The target is a methyltransferase from Bacillales: MARKISLYVDVPAVGQTLNFLVPGSMKVGNIIDLIVKIIHEEFHGIQAKKRGLMLVDTKNKVILNKNFNCLELDIHDGSNLMLM

The starting design is a 93-residue minibinder: MSEEEARELQEAFWRARNRLRRAFPEPREDEEEYDEDVDLEELLREVREFKRELRRLLRRNGGSPGRREFLRRAIAAAELMEEILRRMIEENQ

Here is the predicted structure of the unmutated complex.
């Protein structure tokens, strides 16, 4: 059952918190690519991406491995993450 | 505080973030190499000093609402880096 997870992602580079609905089976690396694409499209003229962006779980204070998905990393609905 | 100083602080933030990423032992998909020689305690001191500087800038009356919001988020990011580094240092001891 492919349930979507609601994520709140703080993006300091653009000064915003973004909300995403992603499949729990989506790899963190793909989530990062999606966020970067949306930032590029929505925040025209802002260069949000630095090489090697990390997605960090702000509650558990852990850098999320890009090769795993949210289910494997125990990321839940309403999780607060930071892209830095 | 000048625009140049704000740019220098942003560059310092990203430099510290990049060093943290390079110290992280997980497998990498990009061309950036894992740097096992990163001095975690020195990096923690750098992050703490950077956080103090951001807090000083935030206390200054005169920044725009956008600049203040950026500073608040940068401080939150620095606090997160600090906690990650503290944990990494503790685990290596």
């Amino acid at each position: 059952m492919a349930r979507k997870i609601s994520l709140y992602v703080d993006v300091p580079a653009v000064g915003q918190t973004l909300n995403f609905l992603v499949p729990g089976s989506m790899k963190v690396g793909n989530i990062i690519d999606l966020i970067v694409k949306i930032i590029h499209e929505e925040f025209h003229g802002i260069q949000a991406k630095k090489r090697g962006l990390m997605l960090v779980d702000t509650k558990n204070k852990v850098i999320l491995n890009k090769n795993f998905n949210c289910l494997e990393l125990d990321i839940h609905d309403g999780s607060n993450l930071m892209l830095m | 505080m000048s625009e140049e100083e704000a740019r220098e602080l942003q560059e310092a933030f990203w430099r510290a973030r990049n060093r943290l990423r390079r110290a992280f032992p997980e497998p990498r998909e990009d061309e950036e190499e894992y740097d096992e020689d990163v001095d975690l305690e020195e990096l923690l001191r750098e992050v703490r000093e950077f956080k103090r500087e951001l807090r000083r800038l935030l206390r200054r009356n005169g920044g725009s609402p956008g600049r203040r919001e950026f500073l608040r988020r940068a401080i939150a990011a620095a606090e997160l880096m600090e906690e990650i580094l503290r944990r990494m240092i503790e685990e290596n001891q």

The site is mostly strand and loop. The binder's helix 1 and the loop after it face the target's G52 to M54, I63, N65 and M84. Helix 3 runs from the target's D10 to T17, across M82, M84 and V56, to K61 and I63.

All structures here are computed, and each mutant's outcome is inferred from the modelled interface, not measured. Each mutant is made from, and compared with, the reference, meaning the best design so far.

## Position 20

Q: The binder's L20, in helix 1, rests against the target's I63. Should L to R at position 20 be avoided?

A: Yes, predicted binding drops. The arginine finds no lasting partner, and the binder settles into a different pose. A charged side chain probably makes a poor replacement for leucine on this hydrophobic patch. The starting design remains the reference.

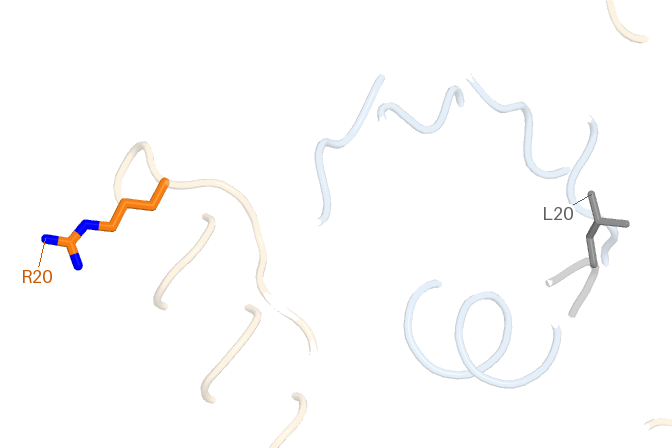
L to R at position 20, with the old binder overlaid on the mutant and the old side chain gray, the new one orange, and target residues (blue in these close-ups) too distant to draw. Here and below, any dashes link polar atoms that lie close in one sampled model; the text goes by what most predictions agree on, which may be fewer bonds.

## Position 73

Q: R73, in helix 3, forms a salt bridge with the target's D10, lies against P12, G15 and Q16, and hydrogen-bonds to T17 and the G15 backbone. Briefly, what does R to Y at position 73 do to binding?

A: It improves predicted binding, and this mutant becomes the reference. Tyrosine gives up the salt bridge and the G15 hydrogen bond, but covers D10, P12, G15 and Q16 and bonds to both the side chain and backbone of T17. A broad ring with a polar tip seems to suit this stretch.

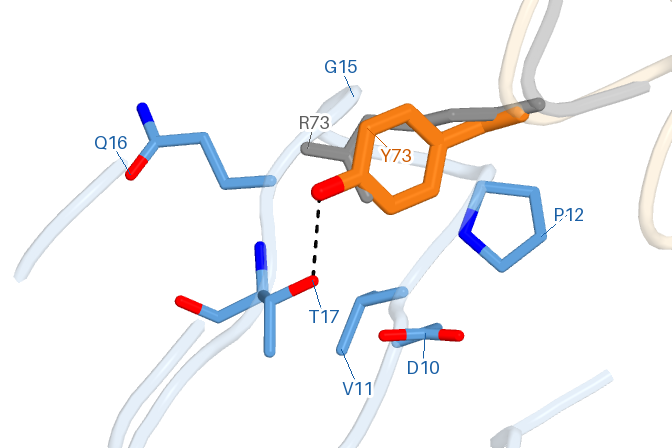
R to Y at position 73, with target residues D10 to P12 and G15 to T17.

## Position 73 again

Q: Y73 holds the contacts just described. True or false: Y to H at position 73 would cost the binder some binding.

A: True, binding is predicted to weaken, so tyrosine stays. Histidine touches the same target residues and still bonds to T17, but its backbone partner is now Q16. The shorter side chain may be unable to reach the T17 backbone.

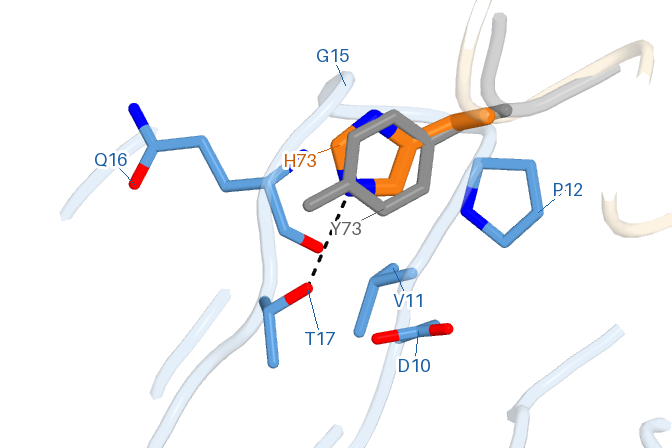
Y to H at position 73, with target residues D10 to P12 and G15 to T17.

## Position 16

Q: The binder's A16, in helix 1, has no consistent contact with the target. Claim: A to L at position 16 makes a better binder than the reference. Agree or disagree?

A: Agree, it is predicted to bind better and becomes the reference. Leucine stays clear of the target too, so contacts do not explain the gain. Perhaps it steadies the binder's own fold.

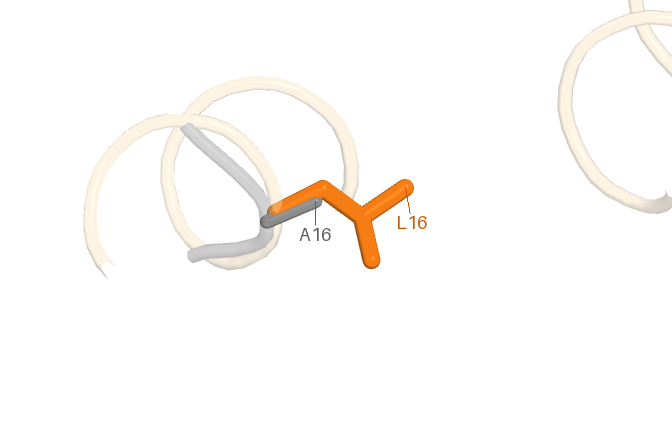
A to L at position 16, with no target residue near enough to show.

## Positions 17, 24 and 69

Q: R17 lies against the target's M54 and M84 and bonds to the G52 and M84 backbones. F24 rests on the target's I63, and E69 grazes G15. What is the net effect of R to S at position 17, F to N at position 24 and E to S at position 69?

A: A net gain in predicted binding, and all three are carried forward. S17 only brushes the methionines, N24 keeps the I63 contact, and S69 bonds to the G15 backbone. The binder's F13, L20 and E29 now meet the target's M84, M54 and N67, respectively. Removing the long arginine may let helix 1 sit closer, but no single substitution can take the credit.

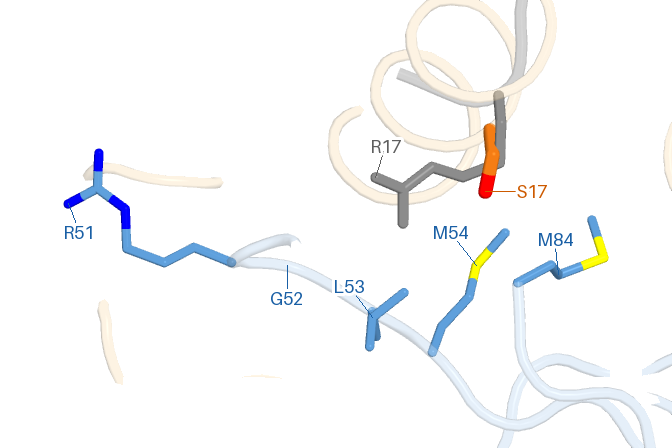
R to S at position 17, with target residues R51 to M54 and M84.

## Position 73 in a new setting

Q: Y73 still spans the target's D10, P12, G15 and Q16 and bonds to T17. Is the interaction likely to be reinforced by Y to R at position 73?

A: No, the prediction is that it is undermined, and tyrosine stays. Arginine restores the D10 salt bridge and the G15 backbone bond but, like histidine, misses the T17 backbone. That bond, along with the larger ring, may be what sets tyrosine apart.

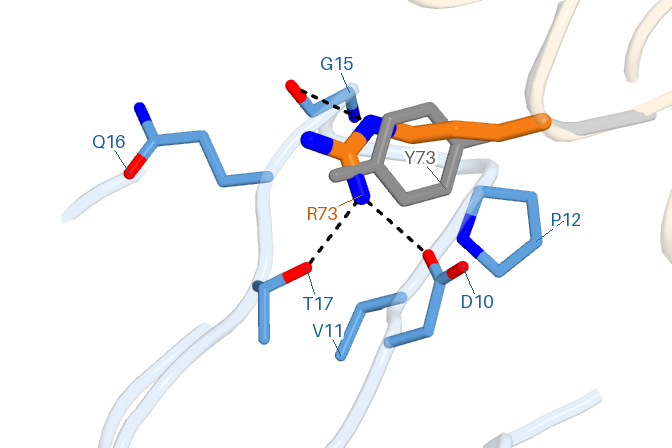
Y to R at position 73, with target residues D10 to P12 and G15 to T17.

## Position 18

Q: N18, in helix 1, just skims the target's G52. Should N to D at position 18 be avoided?

A: Not necessarily; it is predicted to be neutral, and the reference stands. Aspartate loses that faint contact, which probably contributes little.

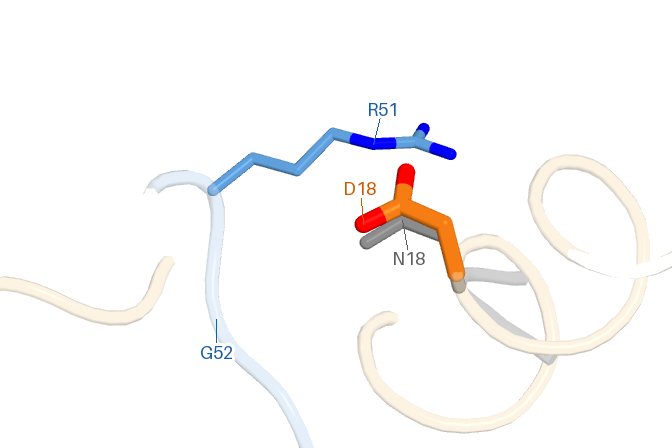
N to D at position 18, with target residues R51 and G52.

## Positions 13, 26 and 84

Q: The binder's F13 sits against the target's P12 and M84, E26 grazes N65, and the binder's I84 rests on K61 and I63. Briefly, how do F to I at position 13, E to T at position 26 and I to W at position 84 affect binding?

A: They severely impair predicted binding and are dropped. No reliable arrangement of the complex emerges, so new contacts cannot be read. Tryptophan may crowd the interface, or isoleucine may fall short of phenylalanine's reach, but the causes cannot be separated.

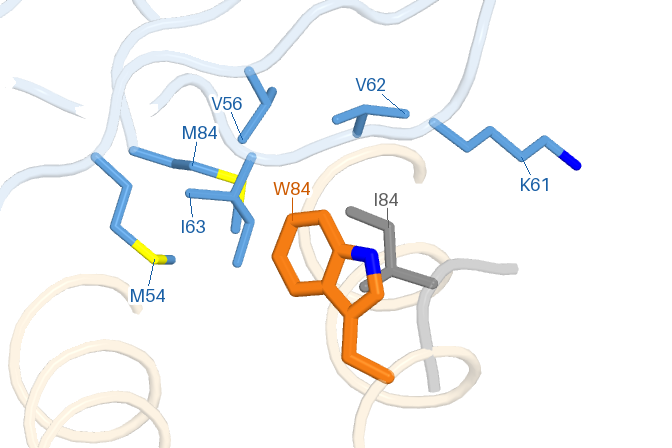
I to W at binder position 84, with target residues M54, V56, K61 to I63 and M84.

## Position 10

Q: The binder's Q10 lightly touches the target's A13. True or false: Q to R at position 10 would cost some binding.

A: False; predicted binding is retained, though not improved, so Q10 stays. Arginine bonds to the A13 backbone, but at this edge of the site water probably competes for the same group.

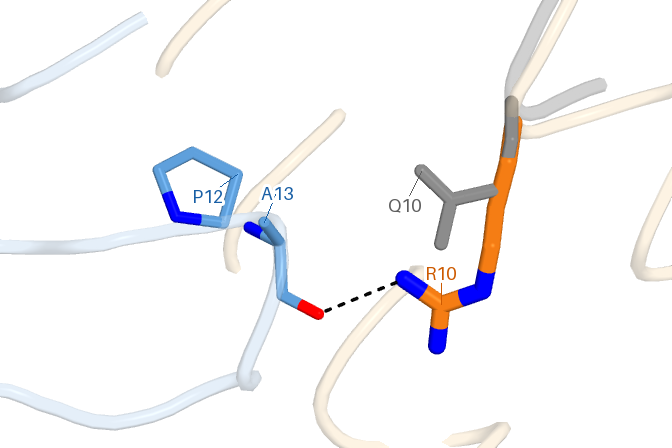
Q to R at position 10, with target residues P12 and A13.

## Positions 17, 70 and 83

Q: S17 brushes the target's M54 and M84, F70 lies on P12, and E83 lies along K61. Claim: S to A at position 17, F to L at position 70 and E to D at position 83 together beat the reference. Agree or disagree?

A: Disagree; predicted binding is about equal, and none is kept. A17 skims M54, L70 shifts to the target's V14 and G15, and D83 forms a salt bridge with K61. The binder's R87 also reaches V62. These changes may each be minor, or they may cancel.

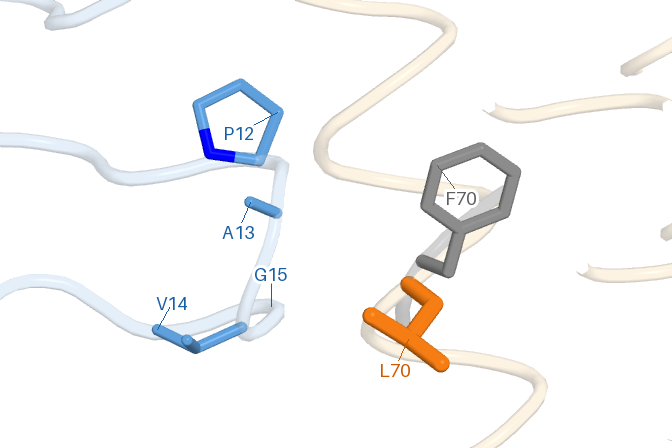
F to L at position 70, with target residues P12 to G15.

## Position 74

Q: A74, in helix 3, makes glancing contact with the target's P12. What is the net effect of A to N at position 74?

A: No net effect is predicted, so alanine stays. Asparagine lies against P12 and bonds to its backbone, and the binder's A77 reaches P12 too. However, F13 leaves P12 and E29 leaves the target's N67, which may offset the gains.

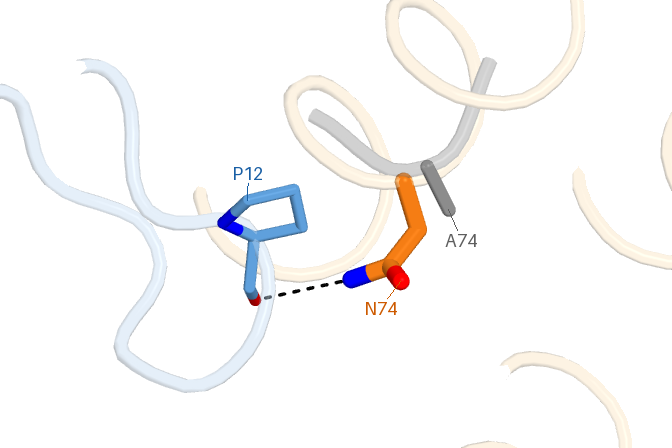
A to N at position 74, with the target's P12.

## Positions 26, 27 and 80

Q: E26 and P27, in the binder's loop, graze the target's N65, while L80 nestles among V56, T58, K61 and M82. Are E to D at position 26, P to V at position 27 and L to K at position 80 likely to reinforce the interaction?

A: No, it is predicted to be badly undermined, and the reference stands. The complex cannot be modelled with confidence. Lysine is the natural suspect, since it would put a charge in a largely hydrophobic patch beside the target's K61, but the loop substitutions may share the blame.

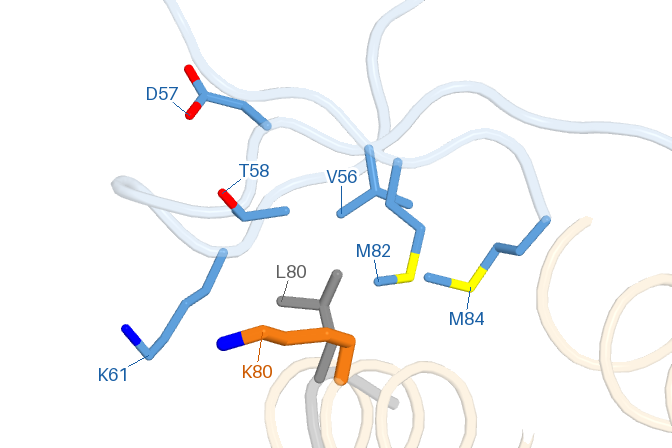
L to K at position 80, with target residues V56 to T58, K61, M82 and M84.

## Positions 21, 74 and 76

Q: R21 lies against the target's G52 and M54 and bonds to the G52 backbone. A74 skims P12, and A76 skims M82. Should the combination of R to Y at position 21, A to N at position 74 and A to R at position 76 be avoided?

A: Not necessarily; it is neutral in the prediction and is not adopted. Y21 keeps the packing without the hydrogen bond, N74 bonds to the P12 backbone, and R76 only brushes the target's D10 and M82. The binder's W14, F70 and A77 gain contacts with Q47, A13 and P12, respectively, to no evident benefit.

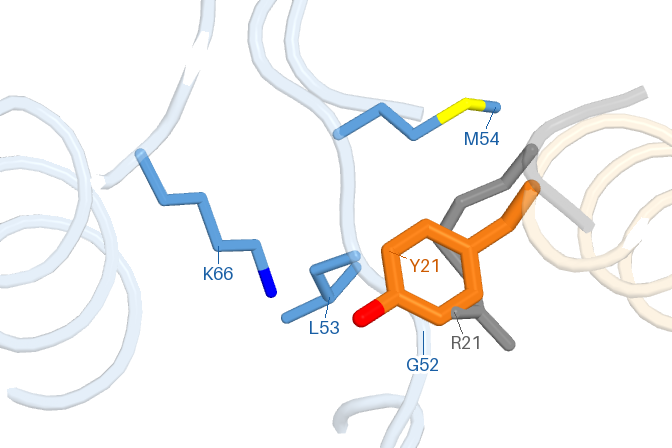
R to Y at position 21, with target residues G52 to M54 and K66.

## Position 21 alone

Q: The reference still has R21 against the target's G52 and M54. Briefly, what does R to Y at position 21 do by itself?

A: It has essentially no effect on predicted binding, so arginine stays. Tyrosine again covers both residues without the backbone bond, suggesting that coverage matters more here. Elsewhere, the binder's E31 gains a salt bridge with the target's R51, while E29 leaves N67.

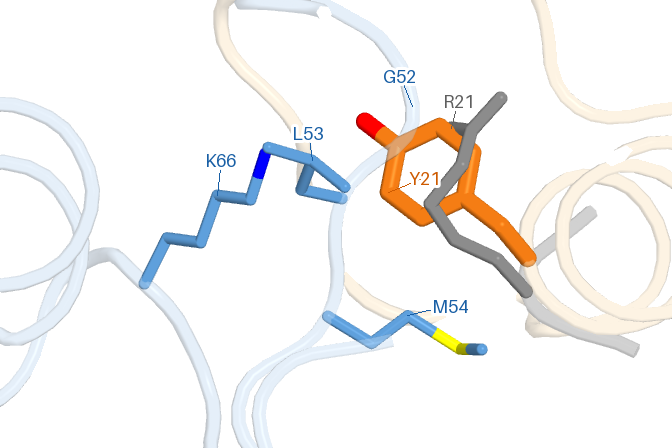
R to Y at position 21 alone, with target residues G52 to M54 and K66.

## Position 64

Q: S64, in a binder loop, makes no regular contact with the target. True or false: S to D at position 64 would cost some binding.

A: False; computed binding holds level, and the reference is unchanged. Aspartate also stays away from the target. The binder's E29 again lets go of N67, so that contact seems dispensable.

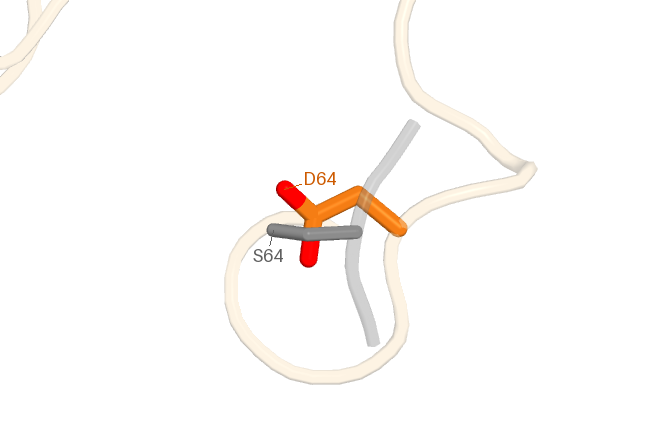
S to D at position 64, with no target residue within drawing range.

## Position 29

Q: The binder's E29 leans on the target's N67. Claim: E to Y at position 29 makes a better binder. Agree or disagree?

A: Disagree; the two are about equal in predicted binding, and E29 stays. Tyrosine meets the target's K66 instead, as does the binder's E32. This loop appears to swap peripheral partners at little cost.

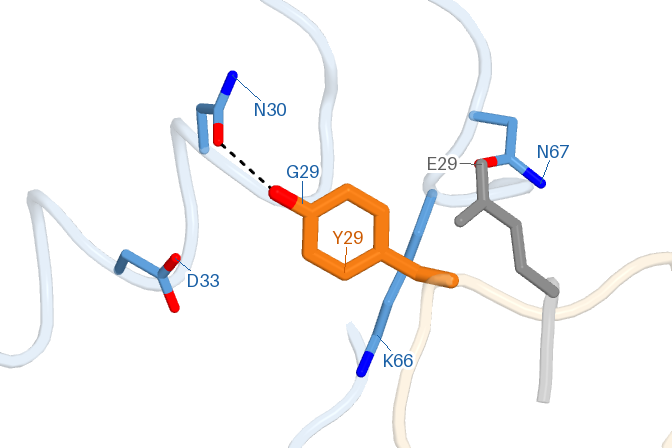
E to Y at binder position 29, with target residues G29, N30, D33, K66 and N67.

## Position 87

Q: R87, late in helix 3, lies along the target's K61 and bonds to the N60 and K61 backbones. What is the net effect of R to Q at position 87?

A: None to speak of in predicted binding, and arginine stays. Glutamine merely brushes N60, K61 and V62, so the lost hydrogen bonds, probably exposed to water, seem to be worth little.

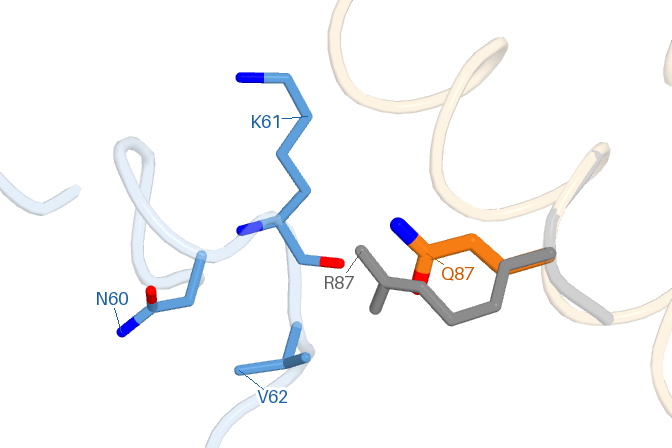
R to Q at position 87, with target residues N60 to V62.

## Positions 70, 80 and 83

Q: F70 touches the target's P12, L80 sits among V56, T58, K61 and M82, and E83 adjoins K61. Are F to L at position 70, L to M at position 80 and E to D at position 83 likely to reinforce the interaction?

A: No, the prediction leaves it much as it is, and none is kept. L70 again moves to V14 and G15, and D83 again pairs with K61. M80 keeps leucine's partners and adds the target's M84, consistent with a patch that accepts flexible hydrophobic side chains. The binder's W14, S17 and A77 gain contacts, while F13 loses P12 and R87 loses its N60 bond.

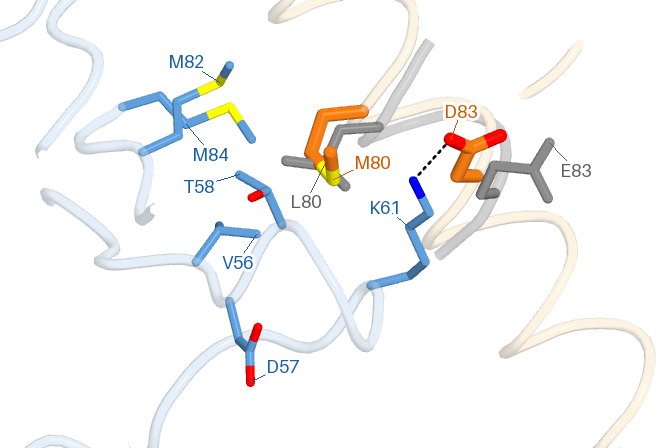
L to M at position 80 and E to D at position 83, with target residues V56 to T58, K61, M82 and M84.

## What the target asks of a binder

The best design carries L16, S17, N24, S69 and Y73. Its interface is confidently modelled, and its predicted binding is far better than that of the starting design: MSEEEARELQEAFWRLSNRLRRANPEPREDEEEYDEDVDLEELLREVREFKRELRRLLRRNGGSPGRRSFLRYAIAAAELMEEILRRMIEENQ

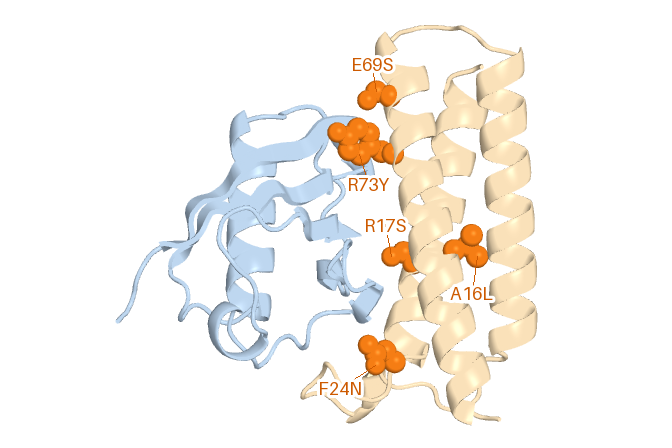
The whole final complex, with the target pale blue, the binder pale orange and side chains that differ from the start as orange spheres.

The predictions favor a hydrophobic center, with the binder's F13, L20, A77, L80, M81 and I84 covering the target's P12, M54, V56, I63, M82 and M84. Methionine appears acceptable at position 80. Beside this center, they favor tyrosine over arginine or histidine at position 73, lying across the target's D10, P12, G15 and Q16 and bonding to T17. They also favor leucine at position 16, away from the target, and S17, N24 and S69 as a set.

The rim is more forgiving. Position 21 takes arginine or tyrosine against the target's G52 and M54, and added hydrogen bonds or salt bridges from positions 10, 74 and 83 bring no predicted gain. The predictions argue against arginine at position 20 and, less certainly because each comes with other substitutions, against lysine at 80, isoleucine at 13 and tryptophan at 84. What they favor is a center kept nonpolar, with side chains close to their present size.